Scientist: What surface of the target does this binder cover?

Colleague: A patch made of loops, the end of a helix and the C-terminal tail. The target is a methylated-DNA-[protein]-cysteine S-methyltransferase DNA binding domain-containing protein from Chlamydiota, and the 77-residue minibinder meets it with its first and third helices. Every structure and binding effect here is inferred by computation, not measured.

Scientist: These are the sequences.

Target: MQHSFNQGPSICLQIECKNSILSKVTLTKSSHFACLISEECDLDTTQTIIKWLTQYSYRKDPSPLNLNLPRLPLFYQKVLIHLQNLPFAQLVTYGNLASTIGHPKAARAVGSACKINPFPLFIPCHRVVAADNIGGFAYDLSIKQALLQFEMDLTP

Starting binder: MNFEGLNEPEIQRKFPEALRRIYKLYVKYRRTGDEKYLKESERVFRELIKNAPKSYRKLFRSLIEFFLKMADEQLNQ

The two are predicted to dock like this:
Amino acid sequence: MQHSFNQGPSICLQIECKNSILSKVTLTKSSHFACLISEECDLDTTQTIIKWLTQYSYRKDPSPLNLNLPRLPLFYQKVLIHLQNLPFAQLVTYGNLASTIGHPKAARAVGSACKINPFPLFIPCHRVVAADNIGGFAYDLSIKQALLQFEMDLTP
Amino acid sequence: MNFEGLNEPEIQRKFPEALRRIYKLYVKYRRTGDEKYLKESERVFRELIKNAPKSYRKLFRSLIEFFLKMADEQLNQ
């Protein structure tokens, strides 16, 4: 199923389900804010996703989705859970996030957790930045730029 | 825009608003040629950096410069 939104960042989400449960999201560049939802996602899951993305497209702060994280090391789980509660448009550094979850010297490991994030956007790893630059990203860096530009409302 | 008396989390929450203000003034300068908008954009930028905790000054400066450069690239097209 393909759905386009009237506004939002220039990205597309590819959304996969297993047993009707959201299992993976990937991001690509796009001319419009859109999603491609696997037919393995049931109607309730599909409507929940579209509702969330619609709210996001109006720069609202949607309630976190109930996400089924894969088995991950405890540290990675802590990072992703903390990020899921990070408010719309709020940035943190890798170092500050590491300190907040009780591991102040683990900034690089926070970066690793961000790279394996199975639910980008829904778990907002793009809001994690370096101490003096935008930082890296698991996808094309222009996608991180587009997300941040949208969230900060930076339209020329 | 006033950052006095704010703690680190409060300044972090204010950064997007400050960035947006700096950016929109800069874009308005680029579109109109009126240097008053550039001067006001630079004033807000200086006030943000002056009031930011020392540990955030590099980050805020770098992010603002990054997005202003991106505005230049988009407006030059």

Each round edits the template, meaning the best design so far. What happens when the binder's Gln74 goes to Glu?

Colleague: The edit is predicted to be tolerated. Gln74, on helix 3, hydrogen bonds to the target's Gln149 and rests against Pro156. Glu has a similar shape and keeps the proline contact, but loses the hydrogen bond, which apparently contributes little. The template stays as it is.

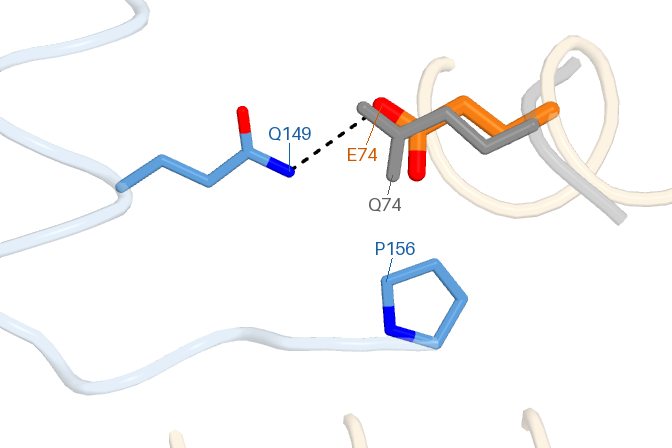
Gln74 to Glu beside the target's Gln149 and Pro156, with the old side chain in gray, the new one in orange and target residues in blue. Dashes in these pictures mark polar contacts in a single prediction; the text follows the consensus of the predictions, so the two can differ.

Scientist: And Arg31 to Lys, on helix 1?

Colleague: Also tolerated in the prediction, so Arg stays. It donates a hydrogen bond to the backbone of Pro156, the target's last residue, which the shorter Lys only grazes. Elsewhere, the binder's Arg20 gains contact with Leu154, while its Phe15 leaves Leu91.

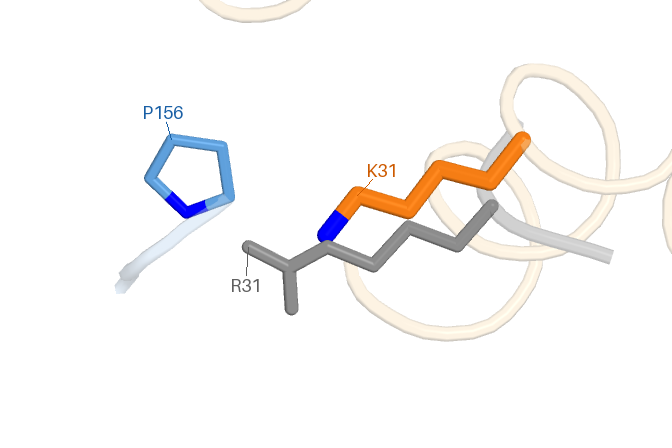
Arg31 to Lys near the target's Pro156.

Scientist: What about Phe67 to Arg, on helix 3?

Colleague: That is predicted to be severely damaging, and is dropped. Phe67 lies against the target's Gln149 and Leu154. With Arg, the complex has no reliable modelled arrangement, so there are no new contacts to read. A flexible, charged side chain is probably a poor substitute for a flat, nonpolar ring here.

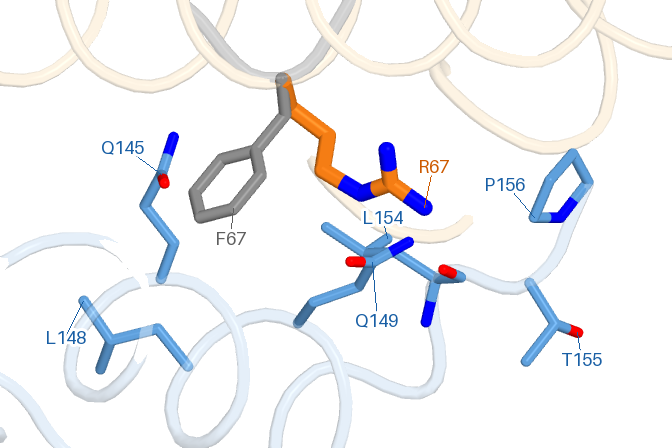
Phe67 to Arg, with the variant overlaid on the earlier design's pose, near the target's Leu148, Gln149 and Leu154.

Scientist: How does Phe67 to Leu fare?

Colleague: Heavy damage is predicted again, and the binder's placement is uncertain. Leu is nonpolar, so greasiness alone seems insufficient. The contact with Gln149 and Leu154 may need the reach and broad face of the ring. Phe remains.

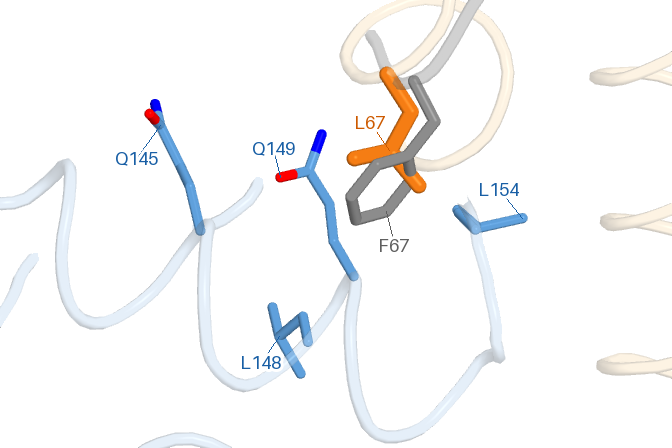
Phe67 to Leu, with the target's Gln145, Leu148, Gln149 and Leu154.

Scientist: What does Lys58 to Arg do?

Colleague: It is predicted to be tolerated, with no gain to carry forward. Both side chains lie against the target's Asp132 from helix 3. Each is long and positive, so they plausibly serve equally well beside an acidic residue.

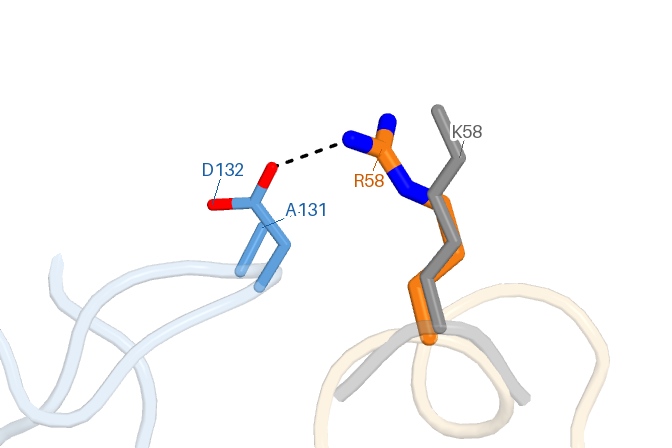
Lys58 to Arg beside the target's Ala131 and Asp132.

Scientist: Suppose Gln74 goes to Asp.

Colleague: The prediction calls that tolerated. Asp is shorter, loses the hydrogen bond to the target's Gln149, and hardly reaches either that residue or Pro156. So even the proline contact looks dispensable at this position. The template keeps Gln.

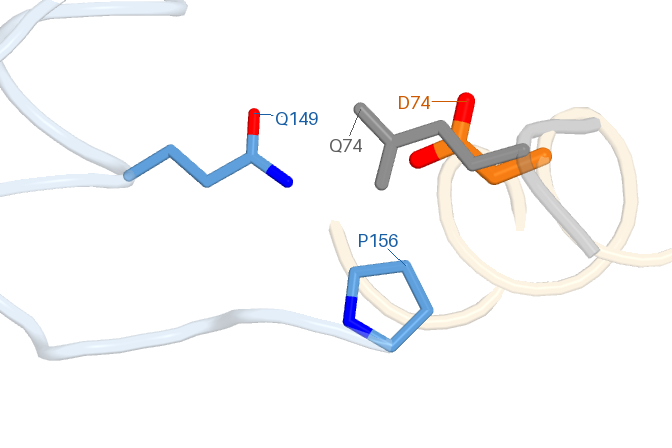
Gln74 to Asp near the target's Gln149 and Pro156.

Scientist: And Phe67 to Asp?

Colleague: Strongly damaging, by prediction, and discarded. Once more, no dependable pose emerges. Asp would put a small, charged group where the ring covers the target's Leu154. With Arg, Leu and Asp all faring so poorly, the likeliest reading is that this spot needs a large, nonpolar ring.

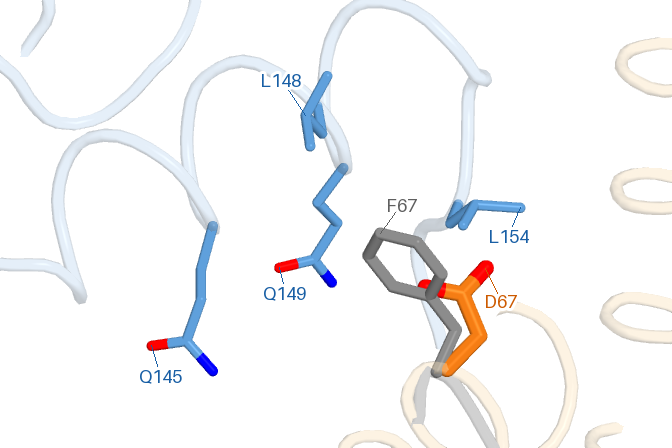
Phe67 to Asp, with the variant overlaid on the earlier design's pose, near the target's Leu148, Gln149 and Leu154.

Scientist: What comes of Pro16 to Lys, on helix 1?

Colleague: It is predicted to be highly advantageous. Pro16 touches the target's Ala89 and Met152. Lys keeps the Met152 contact and reaches the backbone of Glu151 with a hydrogen bond. The binder's Arg20 gains a salt bridge and a backbone hydrogen bond with Asp153, and its Gln12 settles against Gln90. Meanwhile, its Phe15 leaves Leu91 and its Tyr56 loses a hydrogen bond to Asn96.

Proline cannot donate a backbone hydrogen bond, so removing it may let the helix sit better. That could matter as much as anything Lys adds. Lys16 enters the template.

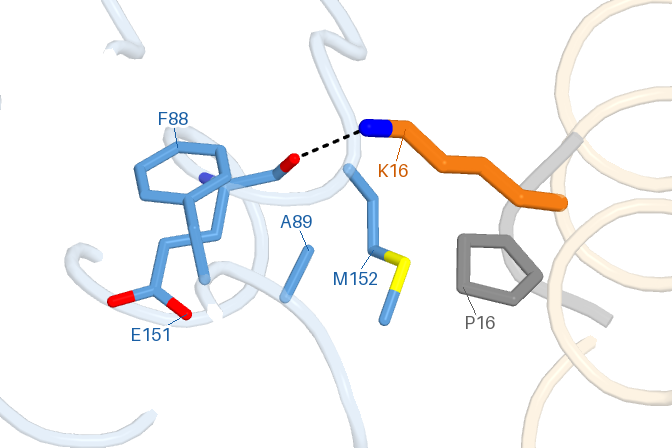
Pro16 to Lys, with the target's Ala89, Glu151 and Met152.

Scientist: With Lys16 in place, what does Arg31 to Lys do?

Colleague: It is still predicted to be tolerated. Lys again gives up the hydrogen bond to the target's Pro156, and the binder's Arg20 loses its bond to the backbone of Asp153. Neither loss seems costly, but there is no gain, so Arg31 stays.

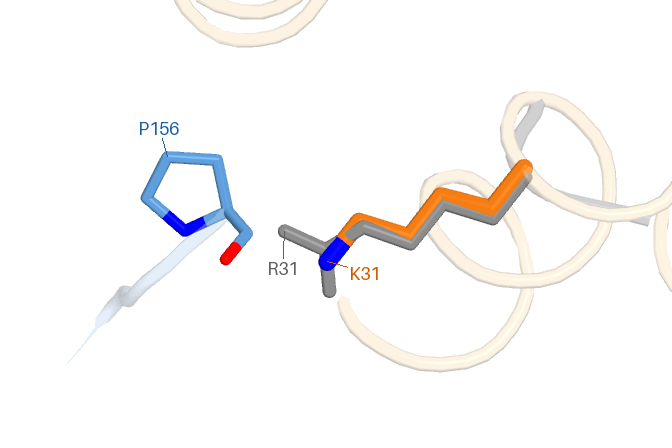
Arg31 to Lys in the Lys16 template, near the target's Pro156.

Scientist: How about Leu63 to Tyr, on helix 3?

Colleague: The predicted effect is very damaging. Leu63 only brushes the target's Leu91 and Ile134. Tyr presses against Leu91 and Val129 and hydrogen bonds to the backbone of Ala130. Farther along, the binder's Tyr23 and Gln74 lose contact with Pro156, although Arg31 gains it and Tyr23 bonds to Gln149.

The added local contacts don't explain the result. Perhaps the bulky, polar ring disturbs how the helices sit. Leu is retained.

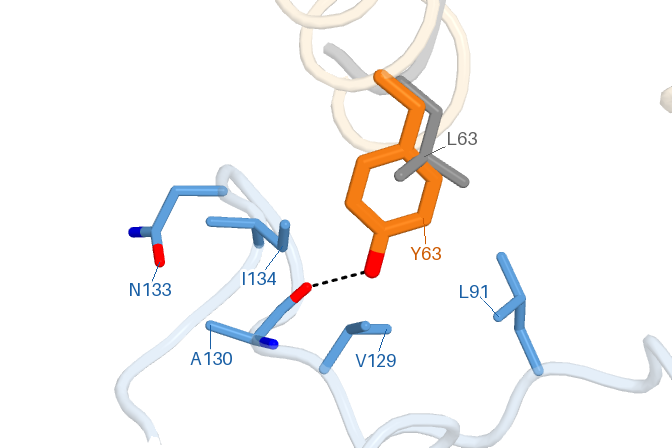
Leu63 to Tyr among the target's Leu91, Val129, Ala130 and Ile134.

Scientist: What is the outcome for Gln12 to Phe, on helix 1?

Colleague: Advantageous, according to the prediction. Gln12 touches the target's Gln90 and Leu91 and hydrogen bonds to the Leu91 backbone. Phe instead lies along Leu91, Val92 and Thr93, and the binder's Glu8 now hydrogen bonds to both the backbone and side chain of Thr93.

A broad ring probably suits this largely nonpolar stretch of loop. The gains seem to outweigh the losses, which include the bond from the binder's Lys16 to Glu151, and the contacts of its Ser62 with Asp132 and its Phe67 with Met152. The template takes Phe12.

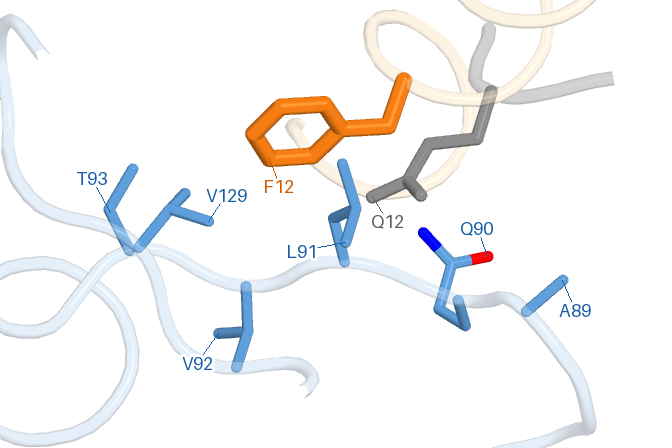
Gln12 to Phe beside the target's Gln90, Leu91, Val92 and Thr93.

Scientist: And from there, Phe12 to Thr?

Colleague: That edit is predicted to do major damage. Thr touches Gln90 but leaves the target's Leu91, Val92 and Thr93. The binder's Glu8 loses its hold on the Thr93 side chain, and its Leu63 leaves Ile134. Lys16 regains its bond to Glu151 and Pro9 meets Gln90, without making up the difference. Thr seems too small to cover the loop, so Phe stays.

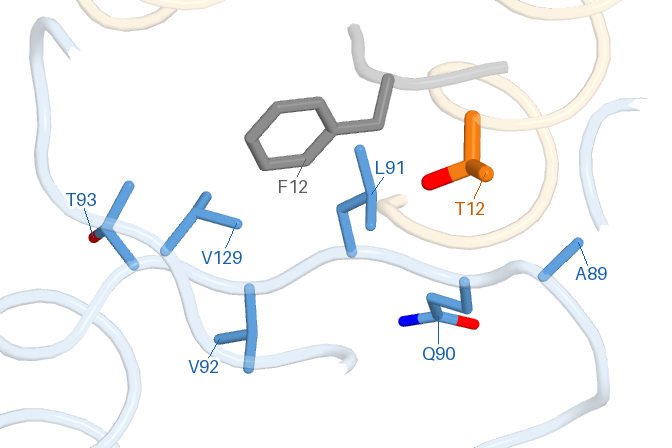
Phe12 to Thr beside the target's Gln90, Leu91, Val92 and Thr93.

Scientist: What happens with Phe66 to Ile, on helix 3?

Colleague: It is predicted to be advantageous, and Ile66 joins the template. Both side chains touch the target's Ile134 and Gln145, and the binder's Tyr23 gains a hydrogen bond to Gln149. The local contacts don't say why Ile is preferred. A more compact nonpolar group may let the helix settle more comfortably.

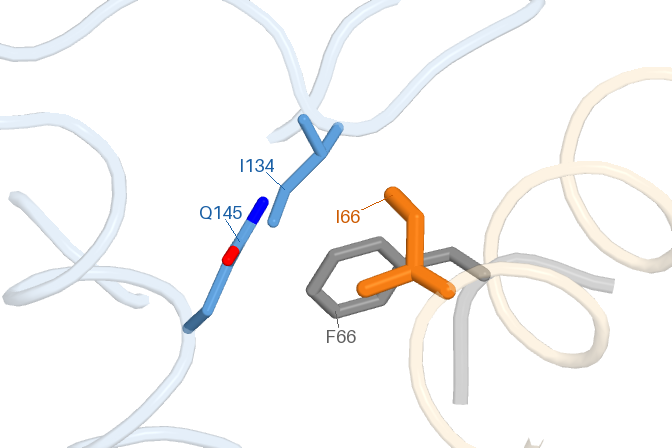
Phe66 to Ile, with the target's Ile134 and Gln145.

Scientist: What about Leu63 to His?

Colleague: A severely damaging edit in the prediction, so it is left behind. In this template Leu63 rests against the target's Ile134, whereas His meets Leu91 and Val129. The binder's Glu8 loses its hold on Thr93, and gains by Lys16, Arg31 and Ile66 don't compensate. His and Tyr both bring a ring with polar groups into nonpolar surroundings, which suggests that an aliphatic side chain fits better.

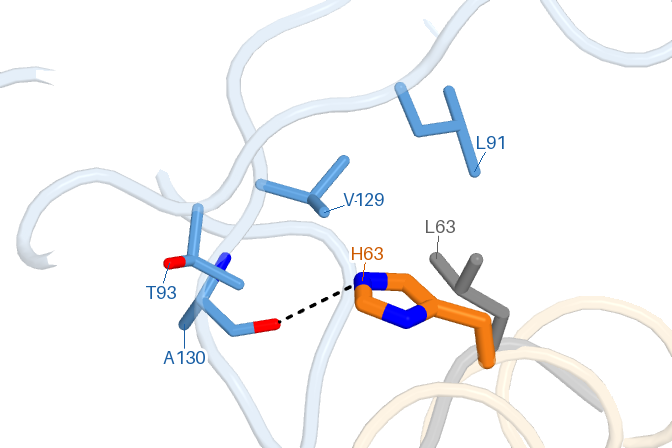
Leu63 to His, with the old binder overlaid on the new pose, near the target's Leu91, Thr93 and Val129.

Scientist: How does Lys16 to Glu turn out?

Colleague: The charge reversal is predicted to be tolerated. Glu touches the target's Met152 just as Lys does. The binder's Arg20 loses its salt bridge to Asp153, and Leu19 leaves Met152 as Phe67 reaches it. Positive charge therefore seems unnecessary at position 16, which fits the idea that the earlier gain comes largely from replacing proline. Lys stays.

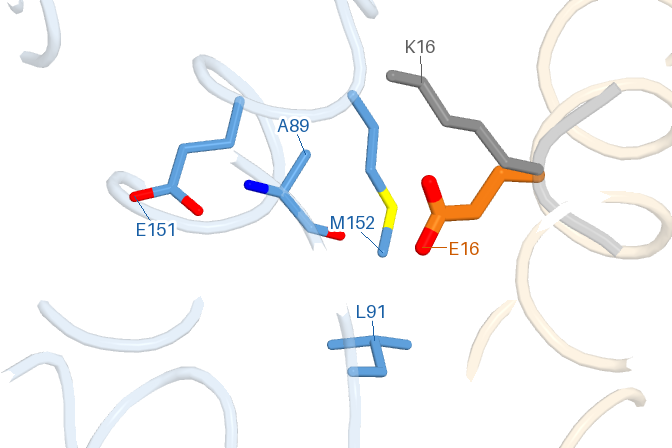
Lys16 to Glu near the target's Glu151 and Met152.

Scientist: And Ser62 to Asn, on helix 3?

Colleague: Tolerated is the prediction. Ser62 touches the target's Asn133. The longer Asn keeps that contact and adds a hydrogen bond to the backbone of Ile134. A new bond has to replace bonds to water, which may be why it brings no clear benefit. The template is unchanged.

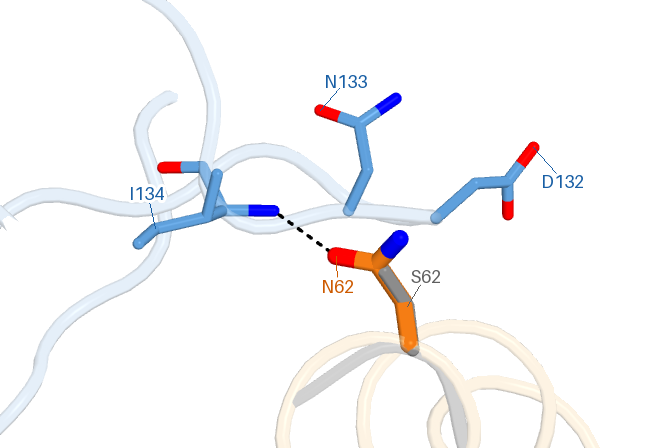
Ser62 to Asn beside the target's Asp132, Asn133 and Ile134.

Scientist: What does Gln74 to Leu do?

Colleague: It is predicted to be tolerated, and Gln is kept. Leu stays against the target's Pro156 but cannot hydrogen bond to Gln149, and the binder's Tyr23 loses its bond to that residue too. Since Glu, Asp and Leu all make little difference, position 74 looks permissive.

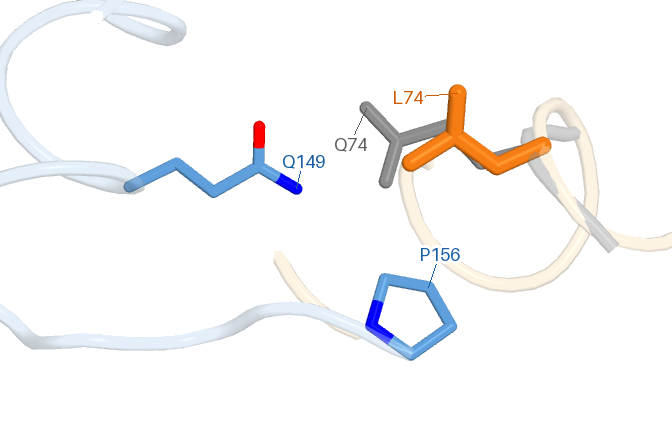
Gln74 to Leu near the target's Gln149 and Pro156.

Scientist: Which design comes out best overall?

Colleague: The one combining Pro16 to Lys, Gln12 to Phe and Phe66 to Ile. It is predicted to be far better than the start, and its interface is modelled with confidence.

Final binder: MNFEGLNEPEIFRKFKEALRRIYKLYVKYRRTGDEKYLKESERVFRELIKNAPKSYRKLFRSLIEIFLKMADEQLNQ

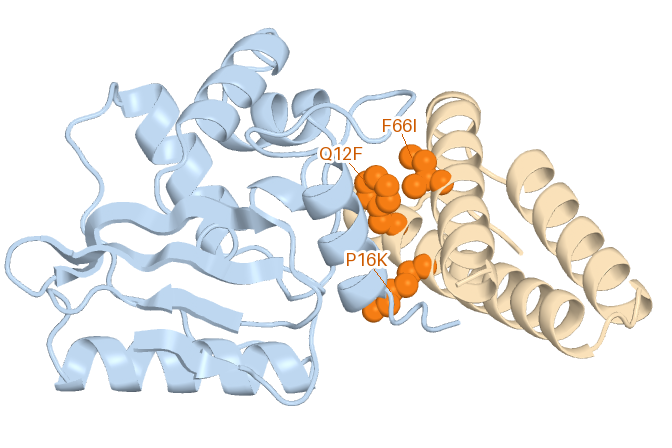
The whole final complex, with the target in pale blue, the binder in pale orange and the side chains that differ from the start as orange spheres.

Scientist: So what does this target want from a binder?

Colleague: The predictions favor well-fitted nonpolar side chains. On the binder, that means Phe67 against the target's Leu148, Gln149 and Leu154, and Phe12 along Leu91 to Thr93, with Glu8 nearby bonding to Thr93. Beside the target's Ile134, they favor the aliphatic Leu63 and Ile66. Position 16 takes a long, helix-friendly residue of either charge against Met152. The binder's Leu19, Arg20 and Tyr23 hold the target's tail in the model, though no round edits them.

Binder positions 31, 58, 62 and 74 accept the substitutions tried, and single hydrogen bonds there seem to matter little. The predictions argue against proline at 16, a small polar residue at 12, polar rings at 63, and a smaller or charged replacement for Phe67.